An arginine on a helix of Vibrio lysozyme is the landmark of this site: the starting nanobody meets it with packing, a hydrogen bond and a salt bridge at once. Most of the remaining site is made of loops. All structures and binding effects described here come from computation rather than measurement.

The target sequence: MHKITIHSSATPPTMNITARDIRQWHKARGWSDIGYHWIITRDGKLEAGRPMTKAGAHVKGHNTNNIGICLVGGTSPSGKPENNFTNPQWQTLQSSITLLSTIYNITPTKVYGHKDLNPNTACPSFNVKAWLNTHF

The starting nanobody, 119 residues long: EVQLVESGGGVVQPGGSLRLSCAASGFTVIAYTMSWVRQAPGKGPEWVSRIFPGLDTTYYADSVKGRFTISRDNSKNTLYLQMNSLRPEDTALYYCARWSDERMRWESSSQGTLVTVSS

The predicted pose of the binder on its target:
Amino acid sequence: MHKITIHSSATPPTMNITARDIRQWHKARGWSDIGYHWIITRDGKLEAGRPMTKAGAHVKGHNTNNIGICLVGGTSPSGKPENNFTNPQWQTLQSSITLLSTIYNITPTKVYGHKDLNPNTACPSFNVKAWLNTHF
Amino acid sequence: EVQLVESGGGVVQPGGSLRLSCAASGFTVIAYTMSWVRQAPGKGPEWVSRIFPGLDTTYYADSVKGRFTISRDNSKNTLYLQMNSLRPEDTALYYCARWSDERMRWESSSQGTLVTVSS
């Protein structure tokens, strides 16, 4: 693993979904498994997704050696991009990036938001690079 | 090939009801987040309702809450909008859309179905 990419589930702040829900959604679309390696629920729990021994399915053209972390939330009820993540989610995100970066020797310059690798999306609804500058 | 075909529009008196259908092909409707969007003459698109996969969690614009119901039927691969207590301001072209996780936006390939609410 050489990089980390942060995503949102594109769900409203009142919708409390889990890795199990996202796995069901991705499998119903014909995928073999959930596309993200880790999911951070609205209450800040870190849930396992796709095994770390397998490439994710979260950024076309960039899935190899790229850890996918999904924050539950990221839109208004109508689907407009919205930074609506909870304090527990921010704490878990910081701890997870710290741990995974240490384990895999990943520098902060190799931590991205989805939109940093794909300019056609607003995911994860906040500026990951700016967030890293104030937390790392 | 992803296609969405809306039907069920027409002319109805104020207070009336209509049920719109959105027949989907090329994908499974229940596996995706879906919505209804409307566009009144001379106005921009207005989001109406959204339904998520799994437990079918639903959301509505304030202007339609309590009057409209979004639903879907897996056996027919079809999305529905039940519209009750219709008002003249509900007059619009209605179309369904699928959420694109990749682009983080609503996408539709269809022309919609026209609903006219007038005496």
């Amino acid at each position: 693993m050489h990089k980390i990419t942060i995503h949102s589930s594109a769900t409203p702040p009142t919708m409390n979904i889990t890795a199990r829900d996202i796995r069901q959604w991705h499998k119903a679309r014909g995928w073999s498994d959930i596309g993200y390696h880790w999911i951070i629920t609205r209450d800040g729990k870190l849930e396992a997704g796709r095994p770390m021994t397998k490439a994710g399915a979260h950024v076309k053209g960039h899935n190899t050696n790229n850890i996918g972390i999904c924050l539950v939330g990221g839109t208004s009820p109508s689907g407009k991009p919205e930074n609506n993540f909870t304090n527990p989610q921010w704490q878990t995100l910081q701890s997870s990036i710290t741990l995974l970066s240490t384990i895999y020797n990943i520098t902060p310059t190799k931590v991205y938001g989805h939109k940093d690798l794909n300019p056609n999306t607003a995911c994860p609804s906040f500026n990951v690079k700016a967030w890293l500058n104030t937390h790392f | 090939e992803v296609q969405l075909v809306e039907s069920g529009g027409g002319v109805v008196q104020p207070g009336g009801s209509l049920r719109l259908s959105c027949a989907a092909s090329g994908f499974t409707v229940i596996a995706y987040t879906m919505s209804w969007v409307r566009q009144a003459p001379g106005k921009g698109p207005e989001w109406v309702s959204r339904i998520f996969p799994g437990l079918d969690t639903t959301y509505y614009a304030d202007s339609v809450k309590g009057r409209f119901t979004i639903s879907r039927d897996n056996s027919k691969n079809t999305l529905y909008l039940q519209m009750n207590s219709l008002r003249p301001e509900d007059t619009a072209l209605y179309y369904c859309a699928r959420w694109s996780d990749e682009r983080m936006r609503w996408e539709s390939s269809s022309q919609g179905t026209l609903v006219t609410v007038s005496s």

Residues are numbered sequentially along each chain, not by an antibody scheme. The arginine is target R29, held by binder A31, Y32 and D101. Nearby, binder P53 rests on target W25, while binder R50 hydrogen-bonds to target T75 and the backbones of A10, S76 and P77.

E102D, applied to the starting binder, yields a far looser predicted complex. Binder E102 hydrogen-bonds to target N118 and, through its own backbone, to T121. Aspartate keeps the charge but is one methylene shorter, so it may lack the reach. The variant cannot be placed reliably on the target, which leaves that explanation tentative.

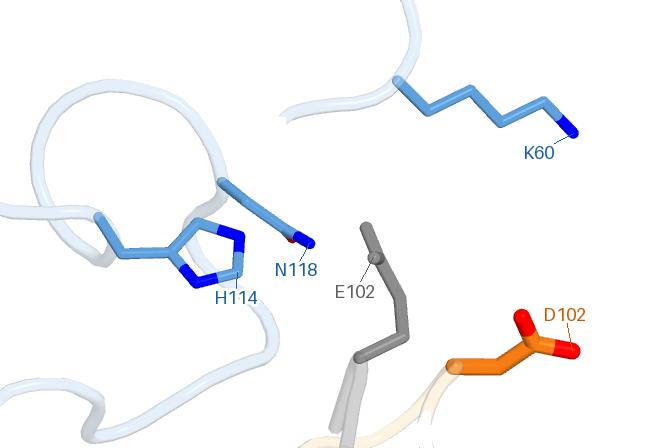
The E102D swap, with the old side chain in gray, the new one in orange, and target K60, H114 and N118 in blue. In every panel, a dashed line is a polar contact in that particular model; some don't hold up in repeat predictions, and the text doesn't count them.

The M104F variant is predicted to associate more readily than the starting design. Methionine lies against target P81, A122 and C123, and phenylalanine keeps those neighbours while adding A10 and T75. The broad, rigid ring probably fills the space between these loops more completely. M104F is carried forward.

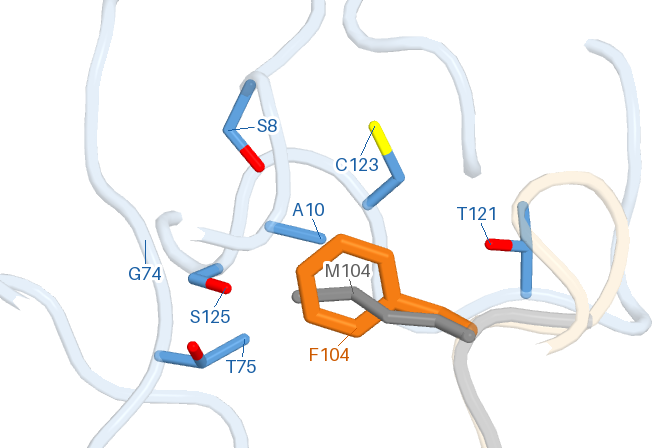
The M104F swap among target S8, A10, G74, T75, T121, C123 and S125.

My read on E102K is a large predicted loss in affinity. In the best design so far, binder E102 shows only its backbone hydrogen bond to target T121, which lysine could in principle keep, yet the variant finds no dependable binding position. Together with the aspartate result, this suggests that both length and charge matter, although the contacts do not show why.

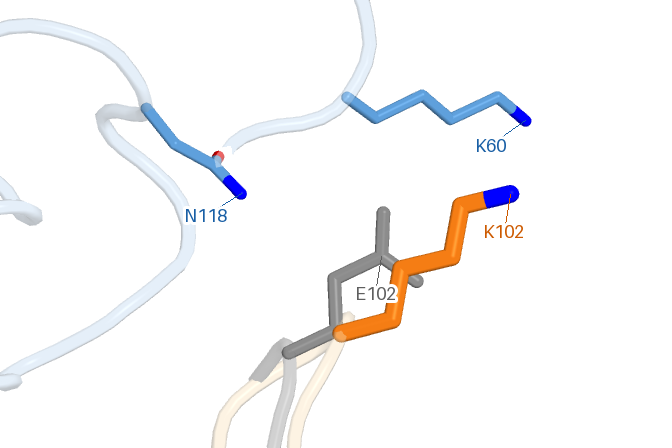
The E102K variant laid onto the earlier design's pose, beside target K60 and N118.

As modelled, F52Y is a large loss for binding. Either ring sits against target T11, P12 and M15, but the surroundings shift. Binder R50 loses its hydrogen bonds to target A10 and T75 and engages S78, while binder W47 leaves target P77. The added hydroxyl may disturb the R50 network, and a new contact between binder F104 and target T121 does not compensate.

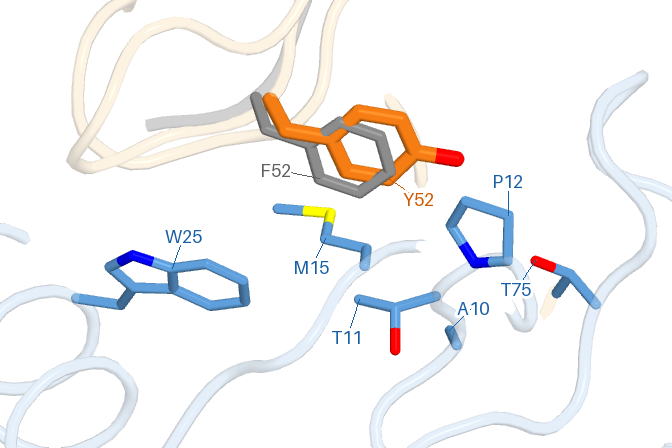
The F52Y swap with target A10, T11, P12, M15, W25 and T75.

As for Y59L, the nanobody is expected to bind about as well as before. Leucine keeps the tyrosine's packing against target P12 and P77 but gives up the hydrogen bond to T14, and binder F104 picks up target T121. Nonpolar contact with proline seems sufficient here. The best design so far retains Y59.

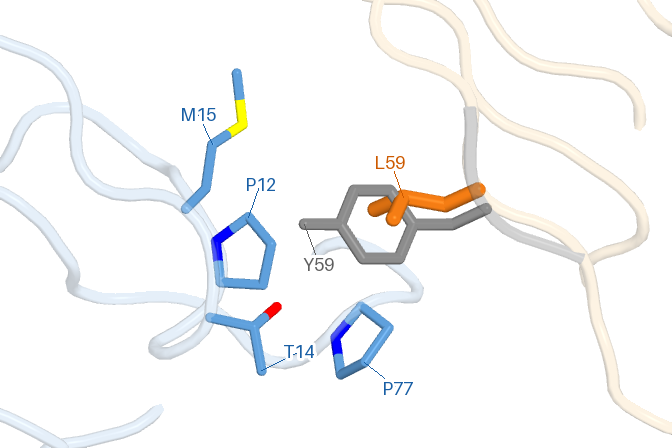
The Y59L swap beside target P12, T14, M15 and P77.

The computed affinity of the T57R variant comes out far behind the best design so far. Both side chains touch target M15. With arginine, however, binder R50 loses its hydrogen bonds to target A10 and T75, and binder Y59 trades its bond to target T14 for contact with M15. The long, charged side chain probably unsettles its neighbours without finding a new partner of its own.

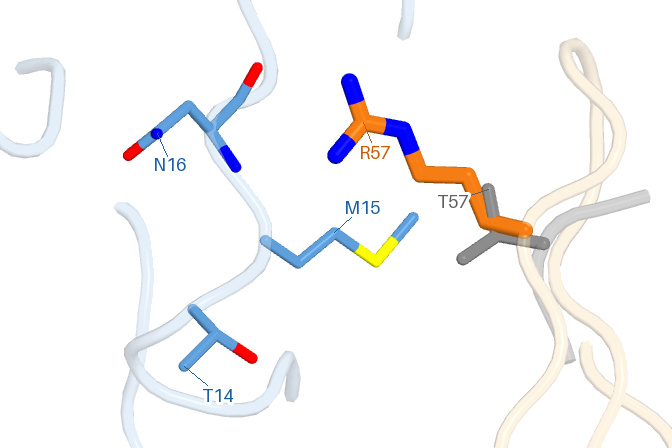
The T57R swap near target T14, M15 and N16.

P53Q yields a binder predicted to hold the target more loosely. Glutamine lies against target W25 just as proline does, so the contacts do not explain the drop. Proline's compact ring may suit the indole better, or may hold the binder loop in a useful shape.

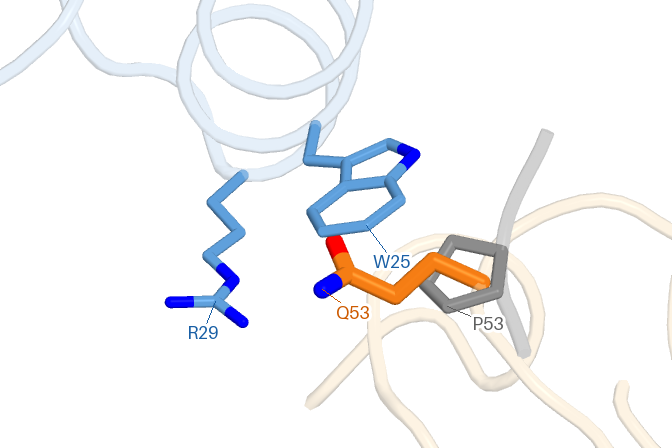
The P53Q swap facing target W25 and R29.

With G54L, the nanobody is expected to associate more readily than the best design so far. Glycine only grazes target W25, whereas leucine settles against Q24, W25 and A28. A nonpolar side chain appears to cover a stretch of helix that glycine leaves open. G54L joins M104F in the design carried forward.

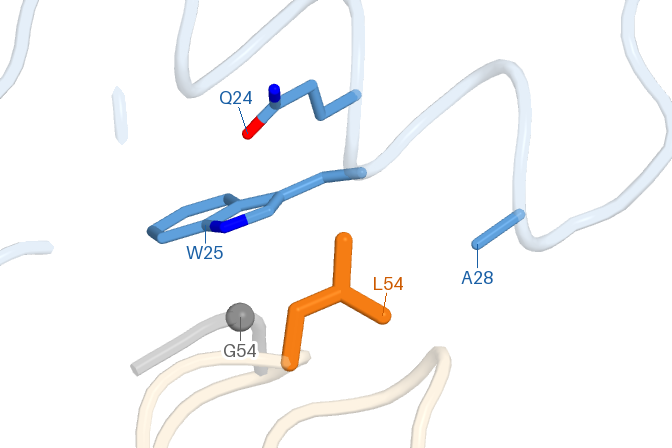
The G54L swap alongside target Q24, W25 and A28.

For P53I, the prediction reads as a large loss in affinity. In the G54L background, binder P53 both rests on target W25 and hydrogen-bonds to it through the binder backbone. Isoleucine keeps the packing but loses the bond, and binder T57 slips off target M15. Since polar and nonpolar replacements both fall behind, proline's shape probably counts for more than its hydrophobicity.

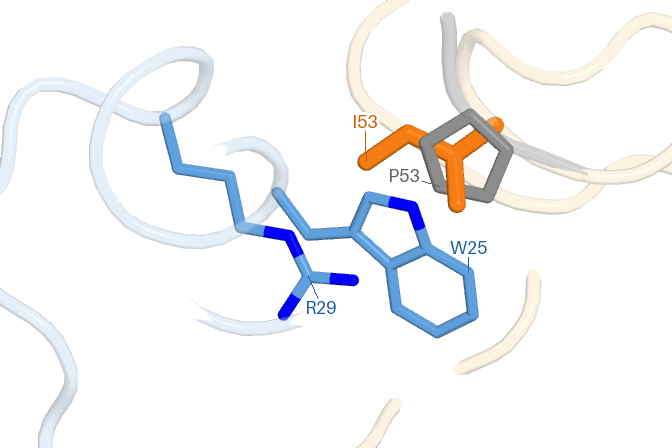
The P53I swap next to target W25 and R29.

The way the modelling has it, Y59W is a large setback for binding. Tryptophan touches target P77 and S78, abandoning the tyrosine's contacts with P12 and T14. Binder R50 also loses its hydrogen bond to target T75, and binder W47 and F52 lose target P77 and T11, respectively. The double ring seems too bulky to fit without displacing its neighbours.

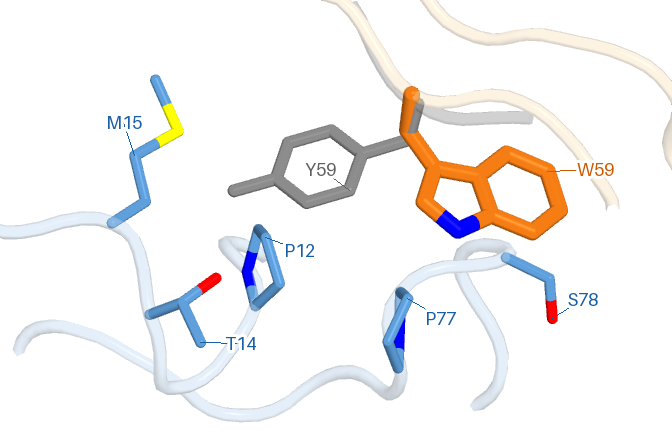
The Y59W swap with target P12, T14, M15, P77 and S78.

As for F104G, the design ends up with far worse predicted binding. Removing the ring erases its packing against target A10, T75, P81, A122 and C123, leaving a backbone hydrogen bond to T121. The interface also rearranges: binder W99 leaves target T75 and G79, and binder P53 loses its bond to target W25. New contacts from binder D101 to target H26, and from binder E102 to target W31 and K60, do not make up the difference. The ring likely anchors the whole pose.

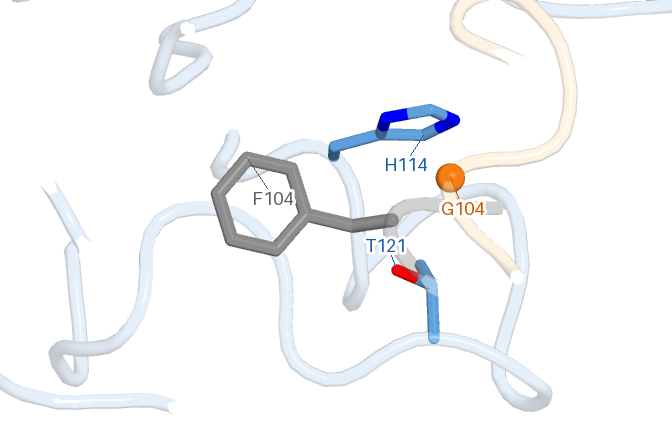
The F104G swap, with the old binder laid onto the new pose near target H114 and T121.

Set against the best design so far, the Y59I variant comes out about even in computed affinity. Isoleucine keeps target P77 but loses P12 and the hydrogen bond to T14, and binder F52 loses target T11. As with leucine, a moderately sized nonpolar group on P77 appears adequate. Y59 stays.

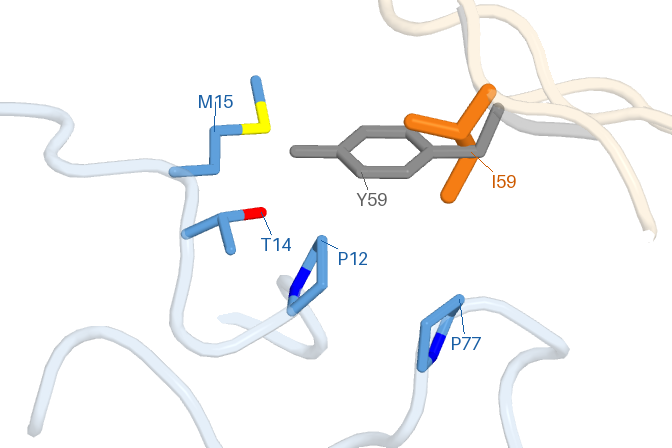
The Y59I swap near target P12, T14, M15 and P77.

W99F, applied to this binder, gives a looser modelled complex. Tryptophan spans target A10, T75 and G79, while phenylalanine reaches only A10. The larger ring is probably needed to bridge the two target loops.

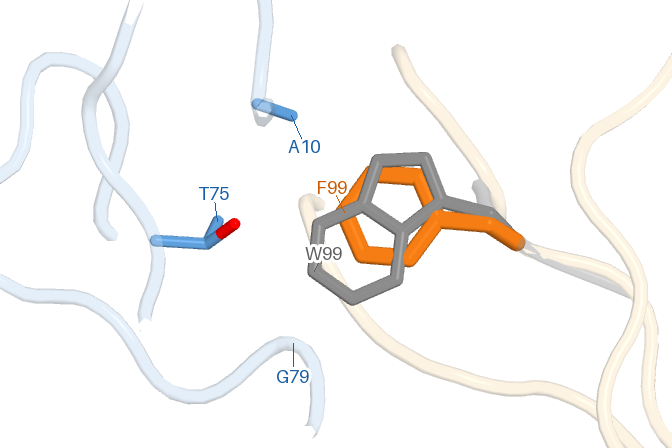
The W99F swap among target A10, T75 and G79.

The R103G variant is predicted to associate about as readily as the best design so far. Arginine merely brushes target N120, T121 and A122, and glycine still skims the first two. Binder R105 gains a hydrogen bond to the backbone of target N120. Either the R103 side chain contributes little or the new bond offsets its removal. The swap is not kept.

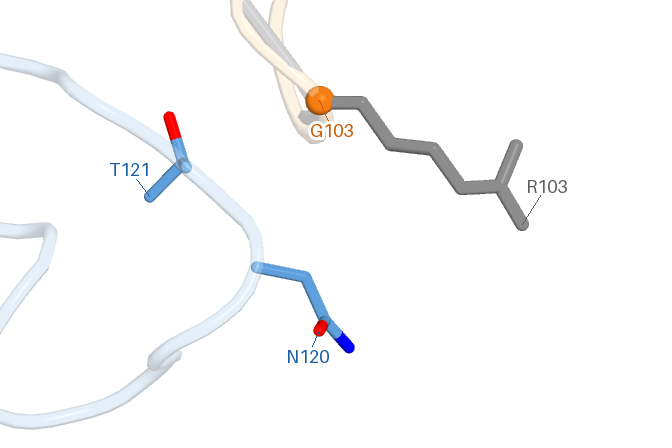
The R103G swap beside target N120 and T121.

My read on T33Q is a large predicted gain in affinity. Threonine makes no lasting contact with the target, whereas glutamine hydrogen-bonds to the backbone of target A10, and binder R50 gains packing against target P12. The longer side chain apparently carries its amide to a backbone group beyond threonine's reach. T33Q is kept.

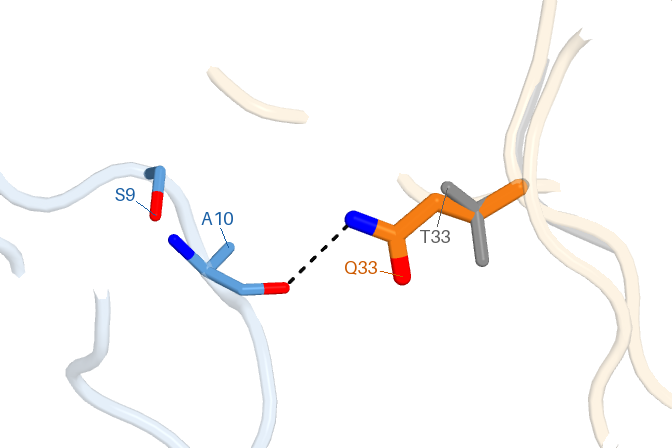
The T33Q swap next to target S9 and A10.

The best design overall is T33Q/G54L/M104F. It is predicted to bind far better than the start, and its interface is modelled with confidence.

Its sequence: EVQLVESGGGVVQPGGSLRLSCAASGFTVIAYQMSWVRQAPGKGPEWVSRIFPLLDTTYYADSVKGRFTISRDNSKNTLYLQMNSLRPEDTALYYCARWSDERFRWESSSQGTLVTVSS

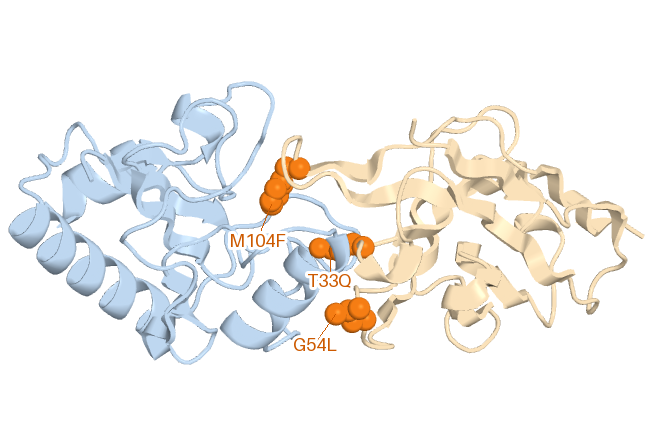
The whole final complex, with the target in pale blue, the binder in pale orange and the T33Q/G54L/M104F side chains as orange spheres.

The predictions favor a binder that closely engages the target loops around A10 and T75. On the binder, that means a phenyl ring at 104, tryptophan at 99, a glutamine at 33 that reaches the target backbone, and an undisturbed R50. Against the target helix, they favor proline at binder position 53 and a nonpolar side chain such as leucine at 54, with the contacts to target R29 left in place. Binder position 102 does best as glutamate, while 59 accepts tyrosine, leucine or isoleucine, and 103 can do without its side chain.

The binder swaps to avoid are those that shrink 99, strip the side chain from 104, shorten E102 or reverse its charge, or replace P53. The same goes for a hydroxyl on F52, arginine at 57 and tryptophan at 59, each of which costs binder R50 its hydrogen bond to target T75 and comes with a large loss in predicted binding.